The target was the Sel1 domain protein repeat-containing protein from Alkalilimnicola ehrlichii.

Target sequence: MRAEAQEGNPDAQYALGYMYFNGQGVEPDLDEAMEWIRRAAEQGHRPALEALTQLAAIGARKPTTAEDRPQEPEDDATGS

Starting minibinder: SPPSDDELVEIFRRRGLRKAEELPEDPEEAVLAVGKLLISAIEENGASRSLIKRLVDVYLDIVKLIIKKAAAQ

Modelled complex:
Amino acid sequence: MRAEAQEGNPDAQYALGYMYFNGQGVEPDLDEAMEWIRRAAEQGHRPALEALTQLAAIGARKPTTAEDRPQEPEDDATGS
Amino acid sequence: SPPSDDELVEIFRRRGLRKAEELPEDPEEAVLAVGKLLISAIEENGASRSLIKRLVDVYLDIVKLIIKKAAAQ
Repeated sequence: MRAEAQEGNPDAQYALGYMYFNGQGVEPDLDEAMEWIRRAAEQGHRPALEALTQLAAIGARKPTTAEDRPQEPEDDATGS
Repeated sequence: SPPSDDELVEIFRRRGLRKAEELPEDPEEAVLAVGKLLISAIEENGASRSLIKRLVDVYLDIVKLIIKKAAAQ
């Protein structure tokens, strides 16, 4: 699957992105999911186009860094 | 003659940025709204793969701007 995705197969790219989004066999990683979904979407893969917009919206909640804002003493953006 | 890829990309960029300004209070909603414009632009113009790639790039640029504005608040 990863090799097929790296070679440009849009179904494999979509599947790999889905695995990173859901944490199937890998740690969940929205940035990795986005990269693979983006590549599939750029080829006109319709499920990937829809997923791209949903992942982008979820990523808009993702903090960029803590340095740019005053923050509570707990550094809990990554944990509960 | 039909609009060039550059013209279609520019139209989407302007509409996407305007949509993002209309929804400044919630970055997730703004990203989703611009996403709907992206999909409509692709479908309504029968976009080729090369145009789709260009439109996706612009979309992600707008998403980055929305996120940056939300982080600066």

Every structure and outcome below was predicted by computation, and none was confirmed by experiment.

## Round 1

P27F + Y59I ranked far worse than the starting design. The binder's Tyr59, on helix 3, had rested against target Leu52, Thr53 and Ala56, while its Pro27, on helix 2, only grazed target Ala60. The variant could not be placed reliably, so losing the broad aromatic ring was only a possible cause. The start remained the working design.

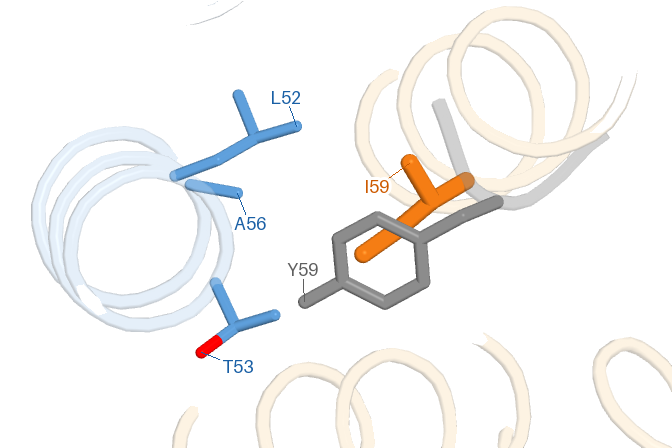
Y59I beside target Leu52, Thr53 and Ala56, with the old side chain gray, the new one orange and target residues blue. Here and below, any dashes link polar atoms that lie close in one sampled model; a bond that most other predictions lack is treated as absent in the text.

## Round 2

R49L + K53H left predicted binding about the same and was not kept. On binder helix 3, Leu49 met target Gln43 as arginine had, and His53 stayed against target Glu42 while adding a hydrogen bond to it. That extra bond came with no net gain for the pair.

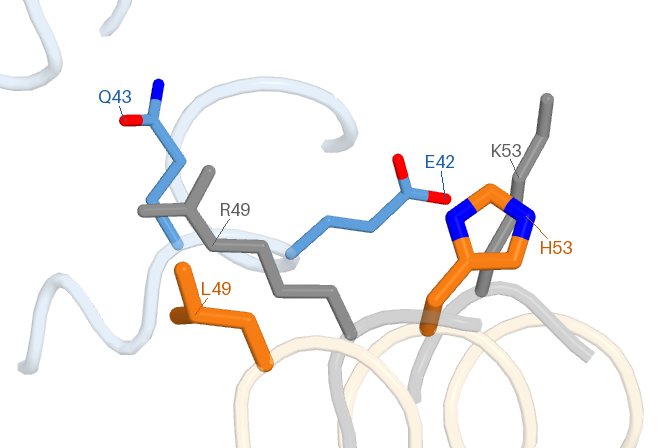
R49L + K53H beside target Glu42 and Gln43.

## Round 3

The calculation strongly disfavored V31Q + I52Q. Binder Val31 had touched target Ala56 and Ala57, and binder Ile52 had leaned on target Glu42. No dependable arrangement emerged for the variant. A polar amide may suit the two alanine methyl groups poorly, though either change could have been responsible.

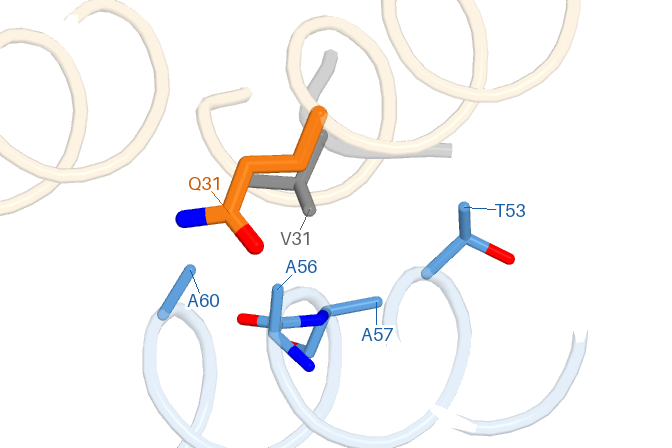
V31Q near target Thr53, Ala56, Ala57 and Ala60.

## Round 4

E28W + I52W was expected to be a much weaker binder. Binder Glu28 had contacted target Ala57 and formed a salt bridge with target Arg61, which tryptophan cannot make. The second tryptophan replaced the isoleucine beside target Glu42. The bulky rings may have been hard to accommodate, but the modelled complex was too uncertain to tell.

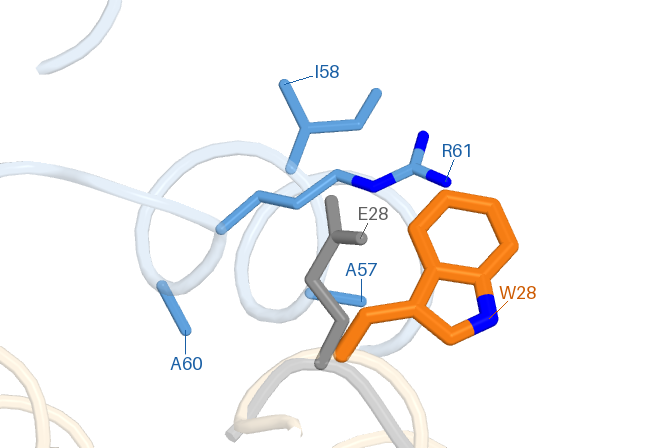
E28W near target Ala57, Ile58, Ala60 and Arg61.

## Round 5

G46H + V56I was predicted to boost binding and became the working design. Binder Val56 had reached target Glu42 and Leu52; isoleucine kept both and added Arg38, Ala41 and Leu49 of the target. Its extra carbon plausibly filled the space between the target helices more fully. Binder loop position 46 made no lasting contact before or after, although an indirect contribution could not be excluded.

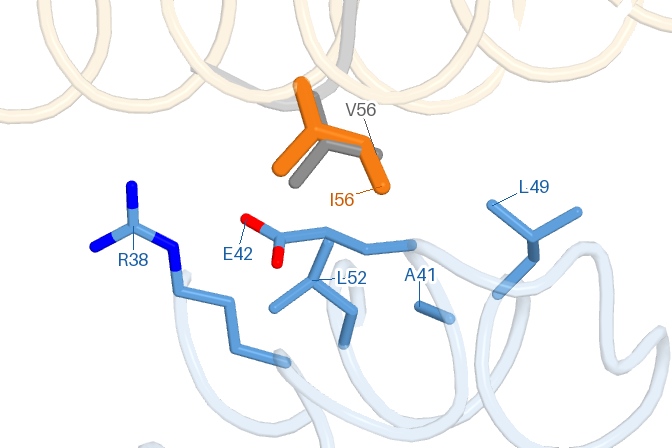
V56I among target Arg38, Ala41, Glu42, Leu49 and Leu52.

## Round 6

E25R + Y59K ranked far worse than the new working design. Binder Lys59 hydrogen-bonded to the backbone of target Leu52 but gave up the tyrosine's contacts with target Thr53 and Ala56. Binder loop position 25 lost its faint touch on target Lys62, and binder Leu60 left target Arg38. One hydrogen bond apparently could not make up for the lost packing.

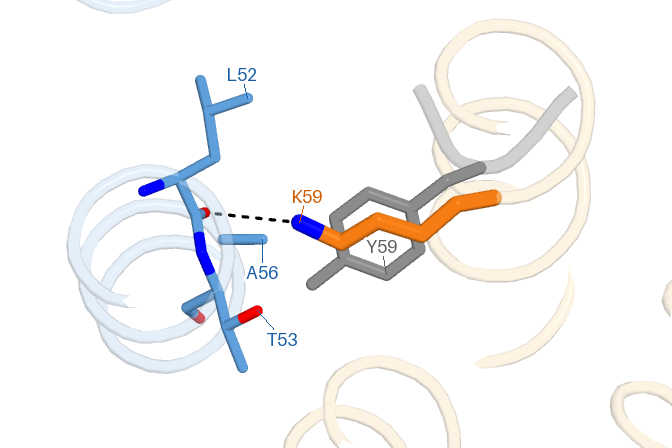
Y59K beside target Leu52, Thr53 and Ala56.

## Round 7

With E28M + D57E, expected affinity was essentially unchanged, and the working design stood. Binder Met28 still lay against target Ala57 and Arg61, without the salt bridge. Binder Asp57 had sat near the like-charged target Glu42, whereas its replacement merely brushed target Arg38. Either the bridge mattered little, or reduced repulsion offset its loss.

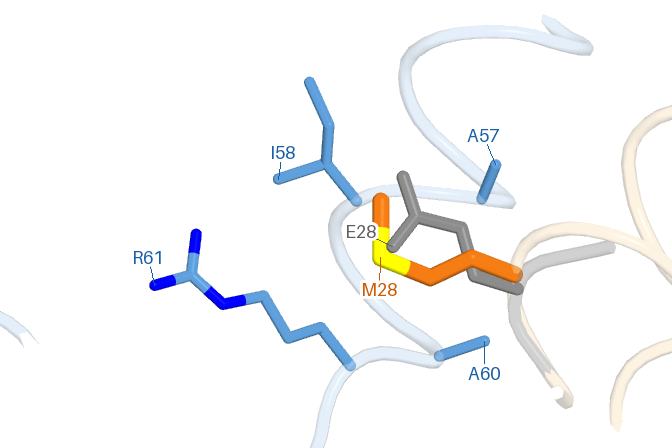
E28M near target Ala57, Ile58, Ala60 and Arg61.

## Round 8

R49K + I56S was predicted to diminish binding sharply. Binder Lys49 preserved the contact with target Gln43, but Ser56 of the binder scarcely reached target Leu52 and lost the isoleucine's other neighbors. Binder Tyr59 gained contact with that leucine without rescuing the design. The small polar serine probably left a largely nonpolar space unfilled.

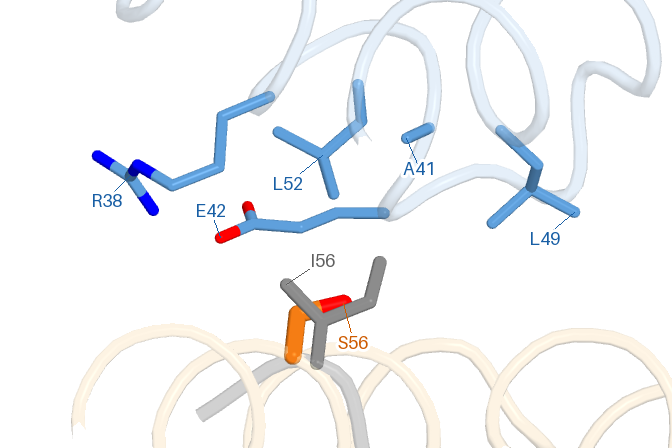
I56S among target Arg38, Ala41, Glu42, Leu49 and Leu52.

## Round 9

E28V + Y59D was disfavored by the calculation. Binder Val28 touched target Ala60 and Arg61, giving up target Ala57 and the salt bridge. Binder Asp59 only skimmed target Leu52, leaving the tyrosine's place on target Thr53 and Ala56. A short carboxylate seemed a poor substitute for the ring, though the two losses could not be separated.

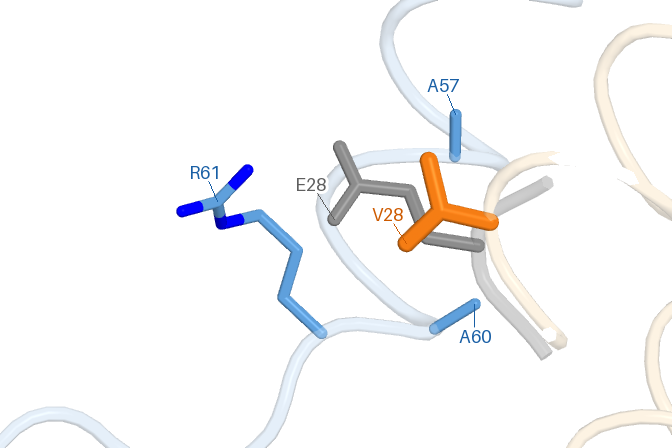
E28V beside target Ala57, Ala60 and Arg61.

## Round 10

E28R + I52V was expected to reduce affinity. Binder Arg28 stayed against target Ala57 and Arg61, but an attractive charge pair became two neighboring positive charges. Binder Val52 retained contact with target Glu42, while binder Leu60 lost target Arg38. Repulsion and thinner packing may both have contributed.

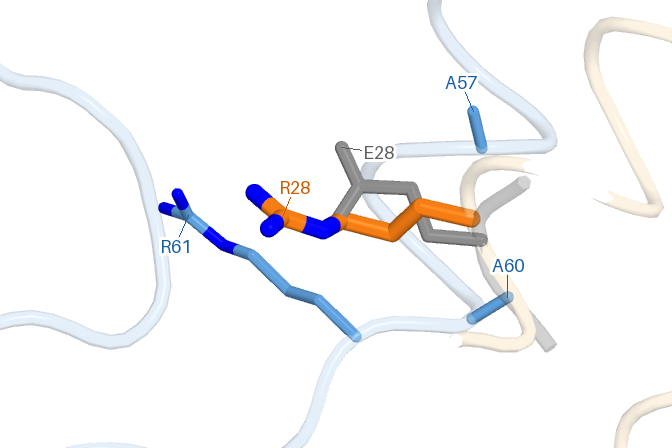
E28R beside target Ala57, Ala60 and Arg61.

## Round 11

I56K + I67L ranked far worse. Binder Ile56 had nestled among target residues including Ala41, Leu49 and Leu52, and binder Ile67 had met target Ala60. The variant had no trustworthy placement, so its contacts were unknown. Burying a lysine charge would plausibly cost more than exchanging isoleucine for leucine.

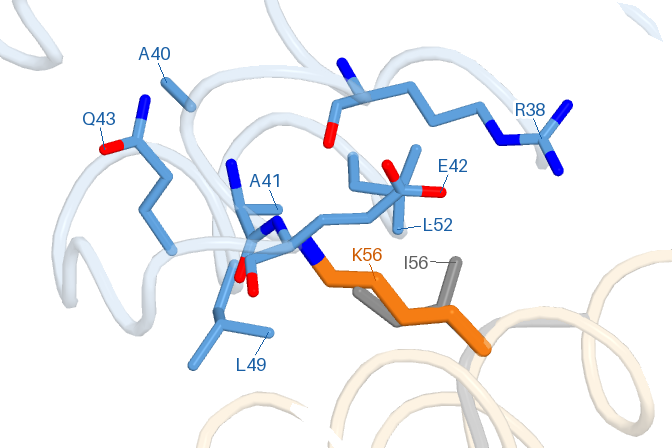
I56K, laid onto the earlier design's pose, among target residues including Arg38, Ala41, Glu42, Leu49 and Leu52.

## Round 12

A much weaker binder was expected from E28A + V31E. Binder Ala28 touched target Arg61 but lost the salt bridge and target Ala57. Binder Glu31 hydrogen-bonded to that alanine's backbone and traded target Ala56 for Ala60. The cost of stripping water from a carboxylate on this alanine-rich surface may have outweighed the new bond.

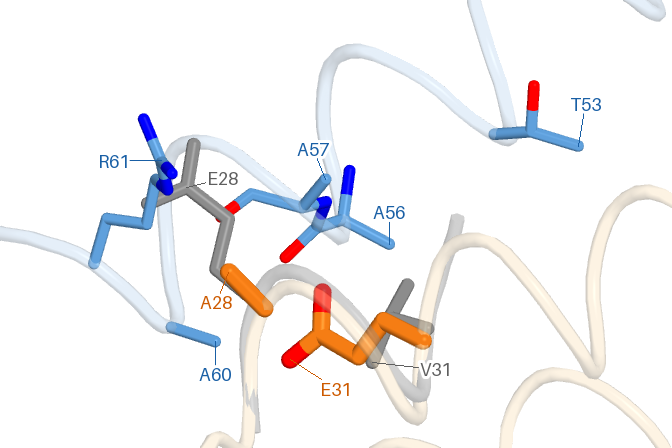
E28A + V31E near target Thr53, Ala56, Ala57, Ala60 and Arg61.

## Round 13

V31W + I42Y was predicted to diminish binding greatly. Binder Tyr42 kept the isoleucine's contact with target Leu49 and added a hydrogen bond to the backbone of target Gly44. Binder Trp31 held target Ala57 but lost Ala56. Nearby, the binder's Glu28 and Leu32 both came off target Ala57, and Glu28 no longer lay snugly against target Arg61, suggesting that added bulk pried this end of helix 2 away.

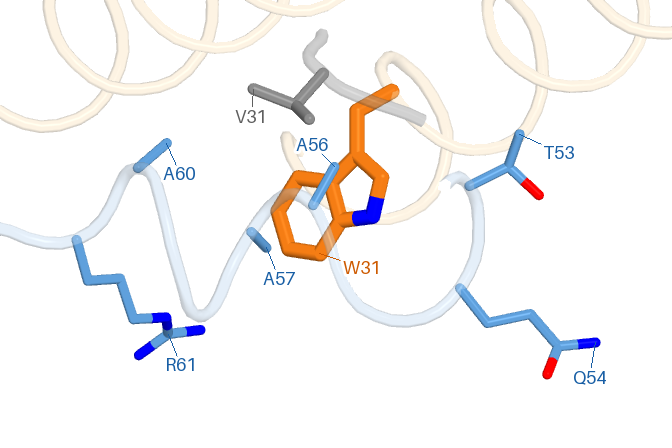
V31W near target Thr53, Gln54, Ala56, Ala57, Ala60 and Arg61.

## Round 14

The calculation disfavored E28L + K53R. Binder Leu28 remained against target Ala57 and Arg61 without the salt bridge, while binder Arg53 formed a new one with target Glu42. Binder Leu60 also lost target Arg38. The new charge pair apparently did not compensate for these losses.

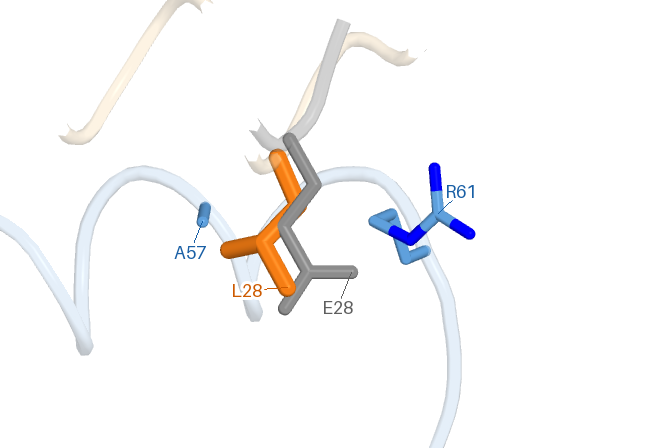
E28L beside target Ala57 and Arg61, with the old binder laid onto the new pose.

## Round 15

G35Q + Y59Q was expected to reduce affinity severely. Binder Gln35 hydrogen-bonded to target Thr53, which glycine had hardly touched, and binder Gln59 met target Leu52 instead of Thr53 and Ala56. The binder shifted: its Val31 gained target Thr53 and its Leu60 gained target Met34 and Leu52, but its Glu28 parted from target Ala57 and Arg61. Filling the glycine's space, removing the ring, or both may have unseated the helices.

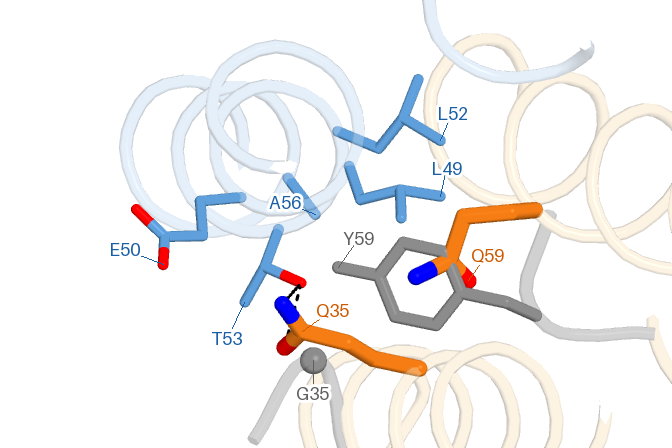
G35Q + Y59Q near target Leu49, Glu50, Leu52, Thr53 and Ala56.

## Round 16

P24A + I52R ranked better and was carried into the working design, joining G46H + V56I. Where binder Ile52 had touched only target Glu42, arginine lay along target Glu42, Gln43 and Gly44 and hydrogen-bonded to the backbone of the first two. Binder Arg49 gave up target Gln43. Carbonyls exposed at the end of a helix suit arginine's hydrogen-bond donors, which may explain the gain. Binder loop position 24 had no persistent contact in either form, but the changes were not tested separately.

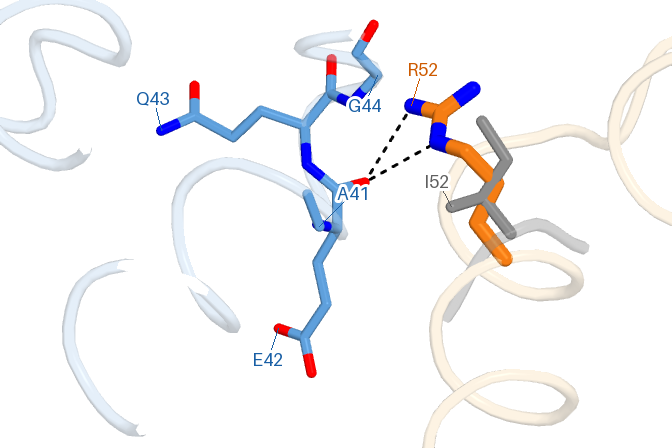
I52R beside target Ala41, Glu42, Gln43 and Gly44.

## Round 17

L60R + A70L was expected to be a weaker binder than the updated working design. Binder Leu60 had rested on target Arg38, whereas arginine brought a like charge close to it. Binder Leu70 made only glancing contact with target Ala60 and Lys62, where alanine had made no steady contact. Exchanging packing for repulsion was a plausible cause.

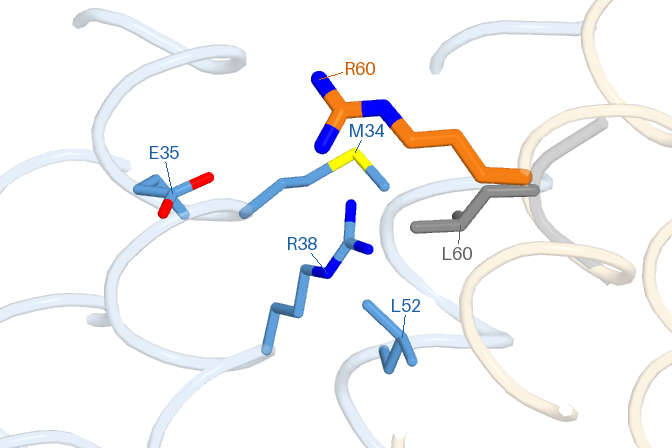
L60R near target Met34, Glu35, Arg38 and Leu52.

## Round 18

L32V + R52K was predicted to diminish binding. Binder Lys52 touched only target Gly44 and made neither of the arginine's backbone hydrogen bonds, suggesting that positive charge alone could not secure them. Binder Val32 also fell short, just reaching target Ala57 where leucine had covered it and target Gln54. Either loss could have mattered.

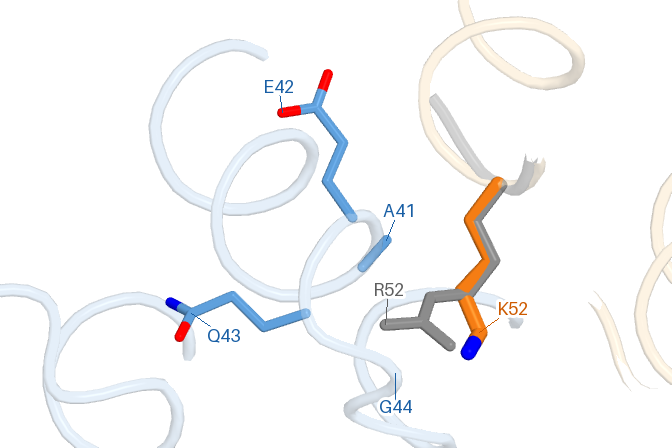
R52K beside target Ala41, Glu42, Gln43 and Gly44.

## Round 19

L32Y + I42F ranked worse and was set aside. Binder Tyr32 lost target Gln54 and kept only slight contact with target Ala57. Binder Phe42 met target Leu49 as isoleucine had, and binder Val31 gained target Ala60. The rigid rings may have fitted this surface less well than the branched side chains they replaced.

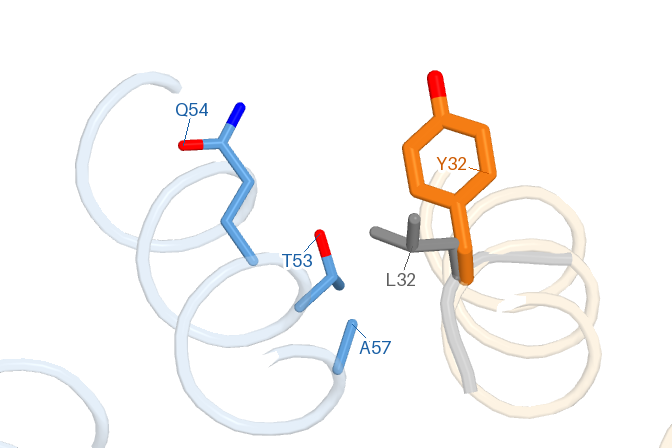
L32Y near target Thr53, Gln54 and Ala57.

## The final design

The best design carried P24A + G46H + I52R + V56I. It ranked far better than the start, and its interface was predicted with confidence.

Final sequence: SPPSDDELVEIFRRRGLRKAEELAEDPEEAVLAVGKLLISAIEENHASRSLRKRLIDVYLDIVKLIIKKAAAQ

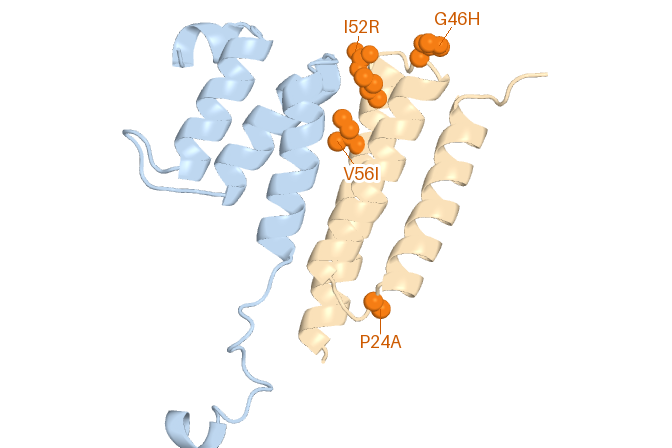
The whole final complex, with the target pale blue, the binder pale orange and side chains that differ from the start as orange spheres.

## What the predictions favored

Binder helices 2 and 3 carried the interface. On helix 3, the predictions favored arginine at 52 to bond with the backbone of target Glu42 and Gln43, isoleucine at 56 to fill the space by target Ala41 and Leu52, and tyrosine at 59 over target Thr53 and Ala56. The binder's nonpolar Leu60, Val63 and Ile67 extended this face across target Arg38, Ala56 and Ala60.

On helix 2, they favored compact Val31 and longer Leu32 against target Ala57, with Ile42 against target Leu49. Binder Glu28 paired with target Arg61, although methionine was tolerated alongside D57E. Binder Leu38 and Ile39 also met target Leu49, and binder Glu43 formed a salt bridge with target Arg46, but these were never varied.

The calculation disfavored designs with serine or lysine at binder position 56, any tested replacement for Tyr59, polar or bulky side chains at 31, rings at 32 or 42, or arginine at 28 or 60, facing the target's own arginines. Because all changes came in pairs, these preferences remained inferences. Across the rounds, new hydrogen bonds repeatedly failed to offset lost packing, and the favored designs extended their contacts while keeping the nonpolar face intact.